Side-chain changes in a nanobody against a HicA family toxin

The nanobody covered a surface of the target, an addiction module toxin of the HicA family, made largely of loops and the adjoining parts of helices and strands. Exposed leucine and glycine lay there among polar and acidic side chains. All structures and outcomes described here were computed, not measured, so even plausible effects on binding remain predictions.

Target sequence: MPVSGKEFCRVLSQNGWYLARVSGSHHIYKHEDLNKIATIPIHGSRDLRYGTYKKLLKDTGLTEDDF

Starting nanobody: QVQLVETGGGLVQPGGSLRLSCTASGFTSKLNFLTWYRQAPGKQRELVAVISYGSNLINYTDSVRGRFTISRDNTKNMVYLQMNSLKPEDTAVYYCNVRGNDSWGQGTQVTVSS

Here is the predicted structure of the unmutated complex.
């Protein structure tokens, strides 16, 4: 079940990802150990679109039960 | 607090292999990123390898890339480190842990010596 970009970022921060910069509505997170970035769209409290949510789970290593 | 128990270390000649195991317990939610670290005498603990819950994100420090393989078994709550082509510079105490956990196991000593 999709969550908001804000909630996604909150859980990212609990899992070794940190906010590196903000570009418009996009919050760019980095993971020091993985040497990877993830870009999270933030649109208020609006839930992420399903496809974006699933792609972000894959790209960040988080799973549905993290939420 | 998550409890970590490392095993599988030993004394091996250069070019040899070892397989380290780590068993995790005491957690209340799944362990997303499991990481092997190592610490040689007089040095800071350093990252060796990291693996995500689904094993779809994996990274290694450059000095071990191509020689070490991290894997995990979520049904047994174990993480492994297969170490091949061992070199004297790999000599260290090896630890596993999860981000945010301040409790460390005793580690397992790996000694690579001719």
């Amino acid at each position: 079940m999709p969550v908001s970009g804000k909630e996604f970022c909150r859980v990212l921060s609990q899992n070794g990802w940190y906010l590196a910069r903000v570009s418009g509505s996009h919050h760019i997170y980095k993971h020091e150990d993985l040497n990877k970035i993830a870009t999270i769209p933030i649109h208020g409290s609006r839930d992420l679109r399903y496809g974006t949510y699933k792609k972000l789970l894959k790209d960040t290593g988080l799973t549905e039960d993290d939420f | 607090q998550v409890q970590l128990v490392e095993t599988g270390g030993g004394l091996v000649q250069p070019g040899g292999s070892l397989r380290l195991s780590c068993t995790a317990s005491g957690f209340t939610s799944k362990l997303n990123f499991l990481t092997w670290y190592r610490q040689a005498p007089g040095k800071q603990r350093e990252l060796v390898a990291v693996i995500s819950y689904g094993s779809n994100l994996i990274n290694y420090t450059d000095s071990v890339r191509g020689r070490f393989t991290i894997s995990r078994d979520n049904t047994k709550n174990m993480v492994y480190l297969q170490m091949n082509s061992l070199k004297p510079e790999d000599t260290a105490v090896y630890y596993c842990n999860v981000r945010g956990n301040d409790s460390w196991g005793q580690g397992t000593q790996v000694t690579v010596s001719s």

Residues are numbered sequentially along each chain, without an antibody numbering scheme. In the starting model, binder F33, V50, L57 and N59 gathered around target L34. Binder K30 and N32 faced the region of target T63, D65 and D66, while binder R99 formed a salt bridge with target D33. Each variant was made from the running best and compared with it.

(1) G54N, in CDR2, was predicted to be beneficial and became the running best. The glycine had made no steady contact, and the asparagine only grazed target T63. So marginal a contact hardly explained the gain.

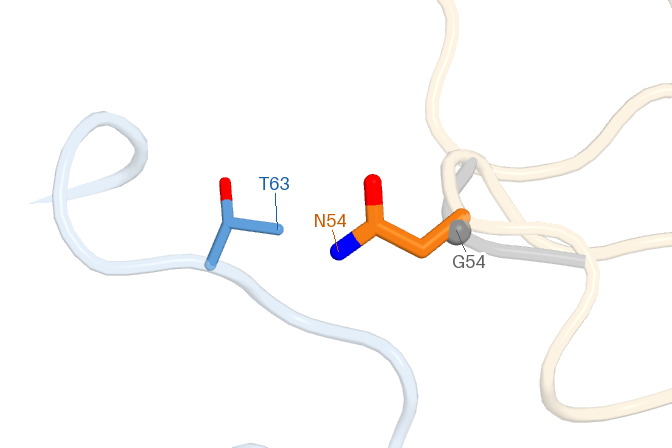
G54N near target T63, with the old side chain in gray, the new one in orange and the target in blue. Throughout, dashed lines are the polar contacts of just the one model drawn; the text follows the consensus of the predictions, so the two can differ.

(2) L31Y, in CDR1, came out behind in the prediction and was dropped. Neither residue made steady contact with the target, but neighboring binder K30 lost its packing against target D65. The larger ring may have acted indirectly, through the loop.

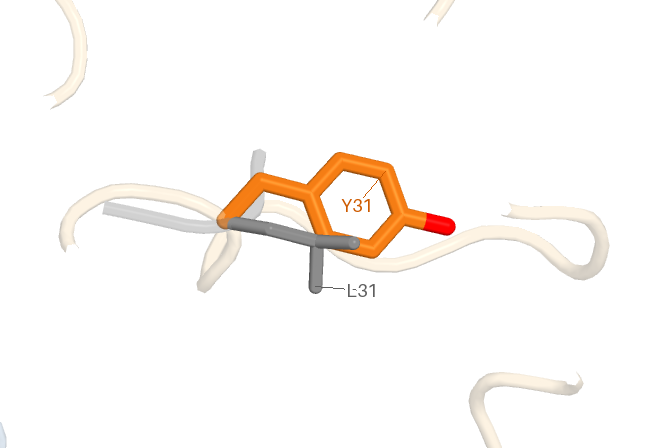
L31Y, with no target residue close enough to be drawn.

(3) K30L/R99H was predicted to be neutral and was not kept. In CDR1, leucine retained packing against target D65 but gave up lysine's hydrogen bond to T63 and salt bridges to D65 and D66. In CDR3, histidine lost the salt bridge that arginine then made with target E32, but packed against N15 and G16 and hydrogen-bonded to the G16 backbone. Either the two changes offset each other or neither mattered much.

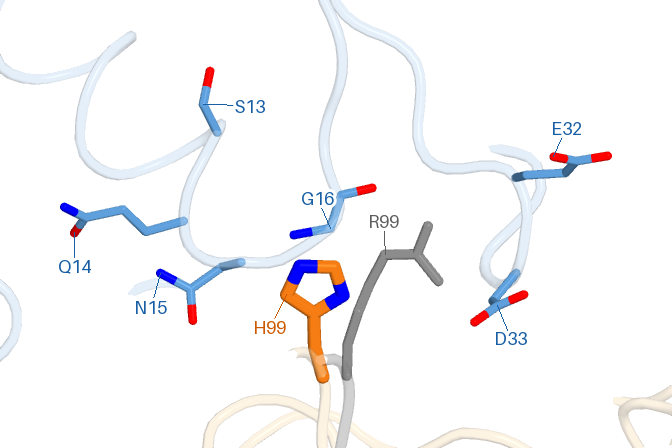
R99H with target N15, G16, E32 and D33.

(4) L57W, in CDR2, was computed to be strongly unfavorable. Leucine had nestled against target L34, K36, T60 and G61. Tryptophan lost K36 and hydrogen-bonded to the backbone of target D59, while the whole binder shifted and its K30 lost contacts with target T63, D65 and D66. The indole was probably too bulky for the original arrangement.

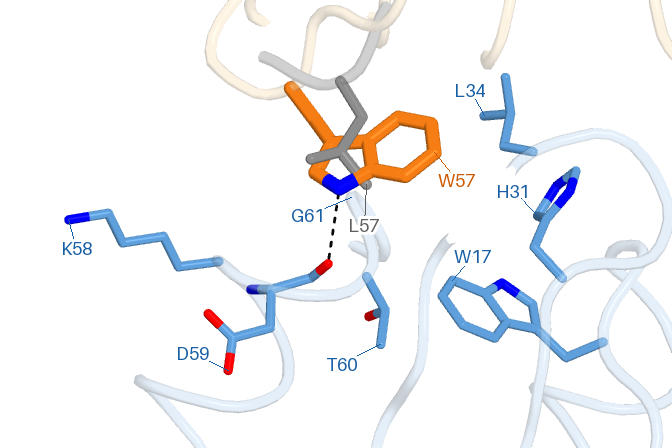
L57W with target L34, D59, T60 and G61.

(5) N32K, in CDR1, was predicted to be deleterious. Asparagine had hydrogen-bonded to target N15 and D66. Lysine left N15, hydrogen-bonded to T63 and formed a salt bridge with D66, but binder K30 lost those same partners. The longer side chain apparently took over existing interactions instead of adding to them.

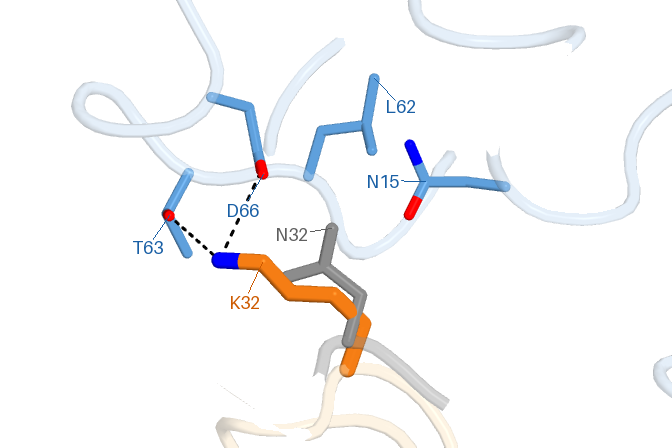
N32K with target N15, T63 and D66.

(6) Y53R/S55G, in CDR2, came out ahead in the prediction and was carried forward. Tyrosine had only brushed target T63, whereas arginine packed against it, hydrogen-bonded to it and paired with D66. Binder position 55 made no steady contact either way. Binder N32 and F33 gained contacts with target G61, while K30 lost its hold on T63 and D66 and its packing on D65. Arginine suited this acidic edge, although this variant alone could not separate the two changes.

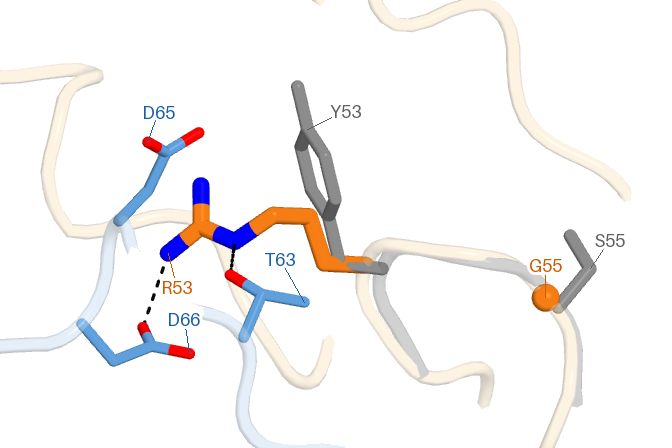
Y53R/S55G with target T63, D65 and D66.

(7) L31Y, tried on the new running best, was predicted to be harmful. The position again made no steady contact, and this time binder F33 lost its packing against target G61. Both results suggested an indirect disturbance of CDR1.

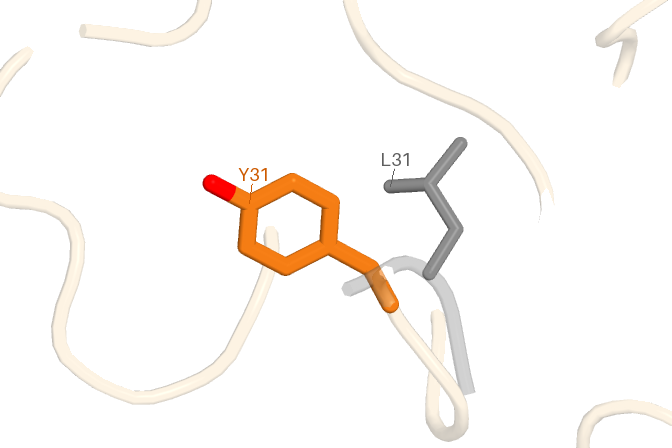
L31Y in the new background, with no target residue near enough to show.

(8) L57I was computed to be unfavorable. Isoleucine touched the same target residues as leucine, L34, K36, T60 and G61, so the contacts offered no explanation. Branching closer to the backbone may have fitted less well.

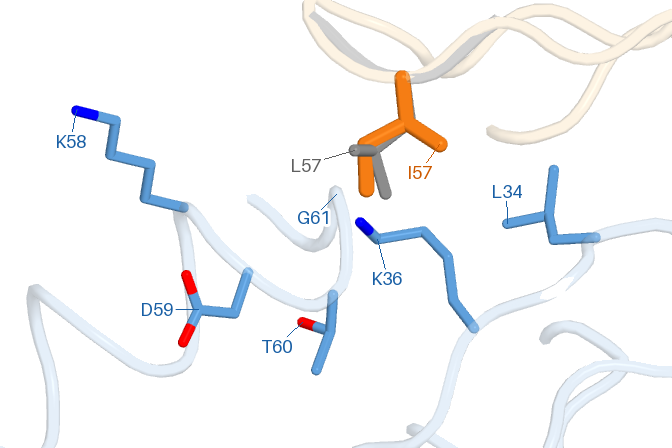
L57I with target L34, K36, T60 and G61.

(9) N59L, in CDR2, came out far behind in the prediction. Leucine kept the packing against target L34 but could not replace asparagine's hydrogen bond to the backbone of target D33, and binder V50 also lost contact with that aspartate. The amide appeared to anchor this part of the interface.

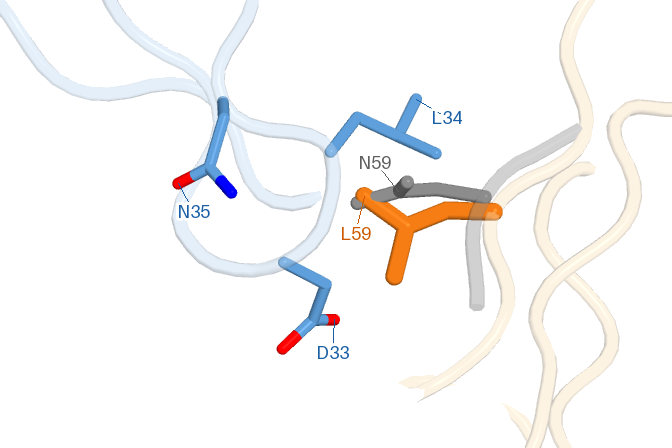
N59L with target D33, L34 and N35.

(10) L57S was predicted to be strongly deleterious. Serine still touched target L34 and hydrogen-bonded to K36, but no longer reached T60 or G61. Binder N56 also lost its hydrogen bond to the target K58 backbone. A small polar group seemed a poor substitute for leucine's nonpolar surface.

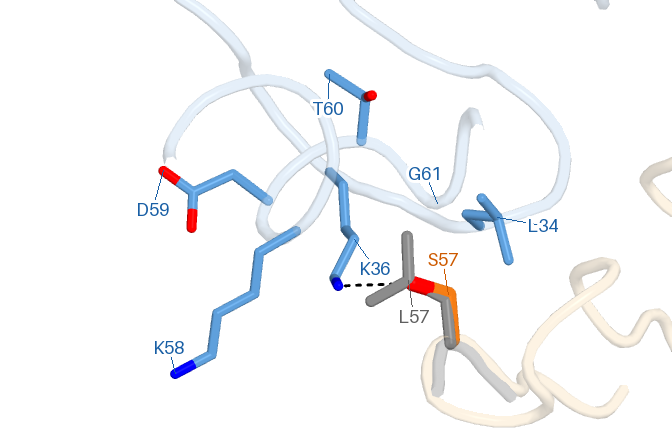
L57S with target L34, K36, T60 and G61.

(11) For N32Q, the computed effect was strongly unfavorable. Glutamine kept the hydrogen bond and packing with target D66 and touched N15, but lost the bond that asparagine now made to the G61 backbone. One extra methylene probably carried the amide out of position, consistent with the setback from the longer lysine.

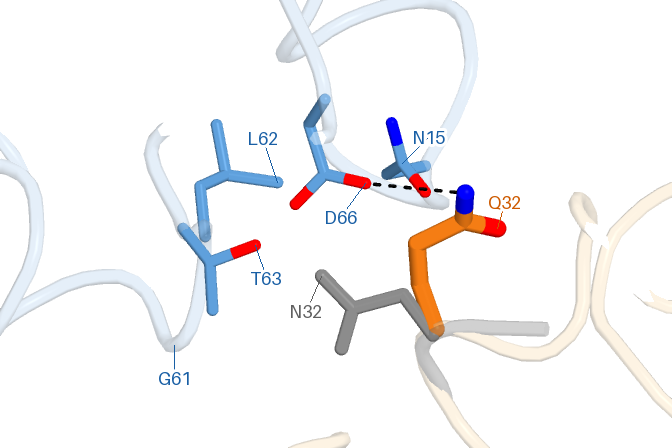
N32Q with target N15, G61 and D66.

(12) N59T was predicted to be harmful. Threonine packed against target L34 but missed the backbone of target D33, and binder L57 lost contact with target K36. Polarity alone seemed insufficient without asparagine's reach and geometry.

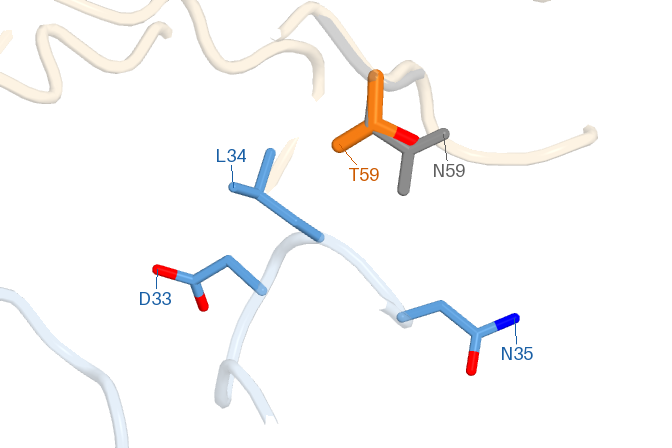
N59T with target D33, L34 and N35.

(13) N32Q/L57W came out far behind in the prediction. No reliable binding arrangement emerged, so new contacts could not be assigned. The variant replaced both the asparagine bridging target G61 and D66 and the leucine beside target L34, and each change had already fared badly alone.

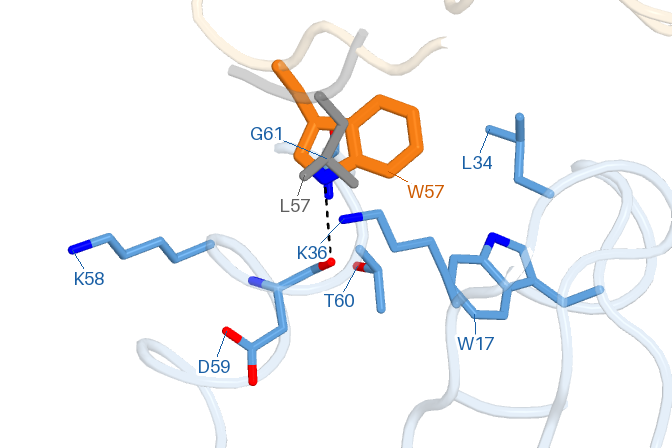
L57W with target L34, K36, T60 and G61.

(14) L57K/N59Y was computed to be strongly unfavorable. Lysine left target L34, K36 and G61, instead packing against D59 and T60 and hydrogen-bonding to the D59 backbone. Tyrosine touched target L34 but lacked the bond to the D33 backbone, and binder V50 lost its D33 contact too. Either change could have been responsible.

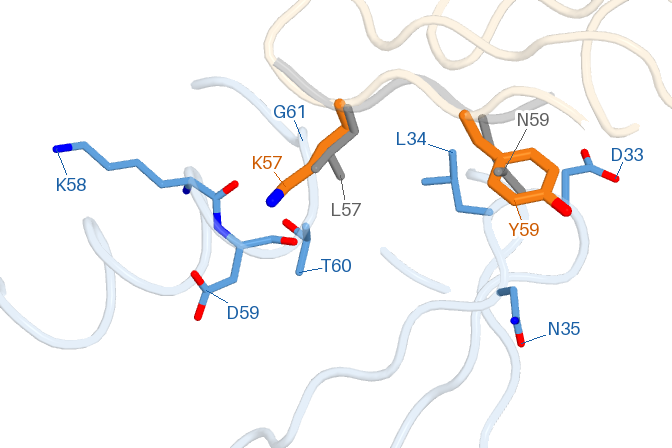
L57K/N59Y with target D33, L34, D59 and T60.

(15) R53Y, restoring the original tyrosine while keeping binder G55, was predicted to be deleterious. Arginine's contacts with target T63 and D66 vanished, and tyrosine made no steady ones. Binder K30 returned to target T63, D65 and D66, but binder N32 and F33 lost target G61. This isolated a contribution from the arginine, which may also have helped seat CDR1.

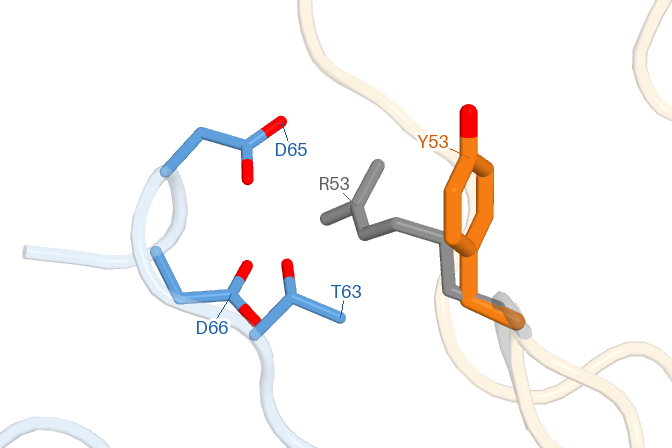
R53Y with target T63, D65 and D66.

(16) For F33W, in CDR1, the predicted effect was severely harmful. Phenylalanine had packed among target N15, H31, L34 and G61, while the tryptophan variant could not be placed on the target with confidence. The site plausibly lacked room for a larger ring system.

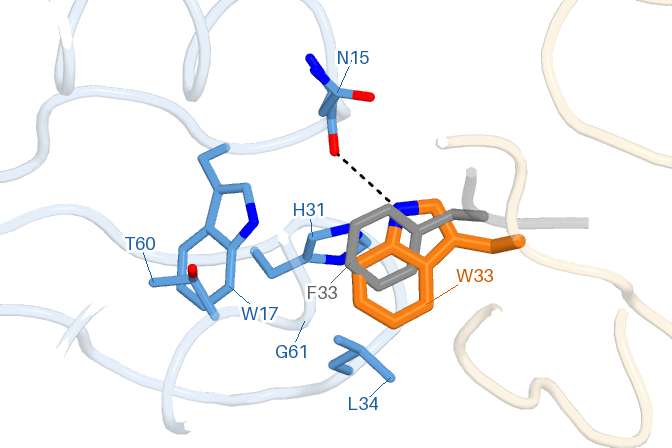
F33W with target N15, H31, L34 and G61.

(17) R99Y was computed to be favorable and became the running best. Arginine had packed against target G16 and E32 and formed salt bridges with E32 and D33. Tyrosine lay against target N15, G16 and H31 and hydrogen-bonded to D33. Ring packing combined with a hydroxyl bond apparently outweighed the ion pairs, which are often worth little when exposed to water.

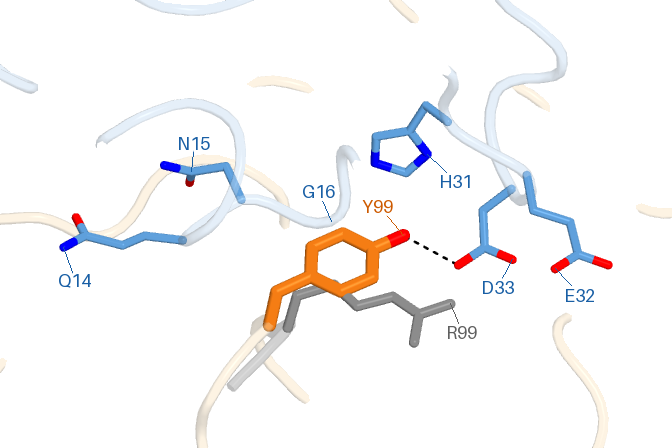
R99Y with target N15, G16, H31, E32 and D33.

(18) V50H, in CDR2, came out far behind in the prediction. Valine had packed against target D33 and L34, and histidine kept only L34. New contacts from binder N54 to target T63 and binder Y99 to target E32 did not compensate. The larger, polar ring probably fitted poorly beside the target leucine.

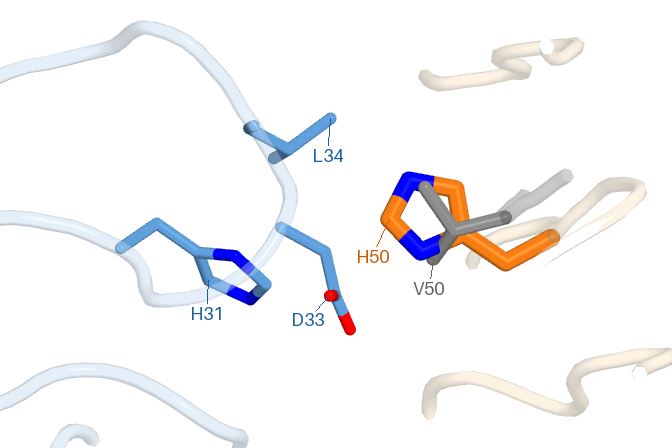
V50H with target H31, D33 and L34.

The best design overall was variant 17, carrying Y53R/G54N/S55G/R99Y. It came out far ahead of the starting nanobody in the prediction, with a confidently modelled interface.

Final nanobody: QVQLVETGGGLVQPGGSLRLSCTASGFTSKLNFLTWYRQAPGKQRELVAVISRNGNLINYTDSVRGRFTISRDNTKNMVYLQMNSLKPEDTAVYYCNVYGNDSWGQGTQVTVSS

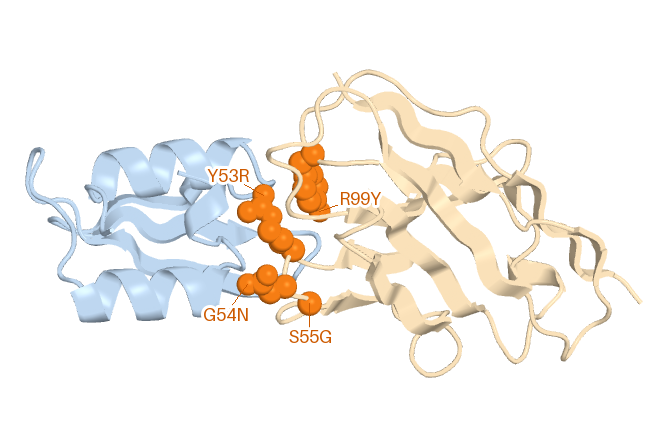
The final complex, with the target in pale blue, the binder in pale orange and the side chains that differ from the start as orange spheres.

The predictions favored a closely fitted nonpolar center around target L34, supplied by phenylalanine at binder position 33, valine at 50 and leucine at 57, with framework L47 resting on target D33. Around it they favored asparagines at binder positions 32 and 59, bonding to the target backbone at G61 and D33 respectively. Binder N56 bonded to the target K58 backbone but was never varied. At the edges they favored arginine at binder position 53, facing target T63 and D66, and tyrosine at 99, lying over target N15, G16 and H31. Asparagine at 54 was preferred to glycine without a clear contact to explain it.

They disfavored larger rings at binder positions 33, 50 and 57, a smaller or differently branched residue at 57, longer side chains at 32, loss of the amide at 59, and tyrosine at 31. Added salt bridges were no guarantee of a predicted gain on this surface, where close fit and hydrogen bonds to the target backbone appeared to matter more.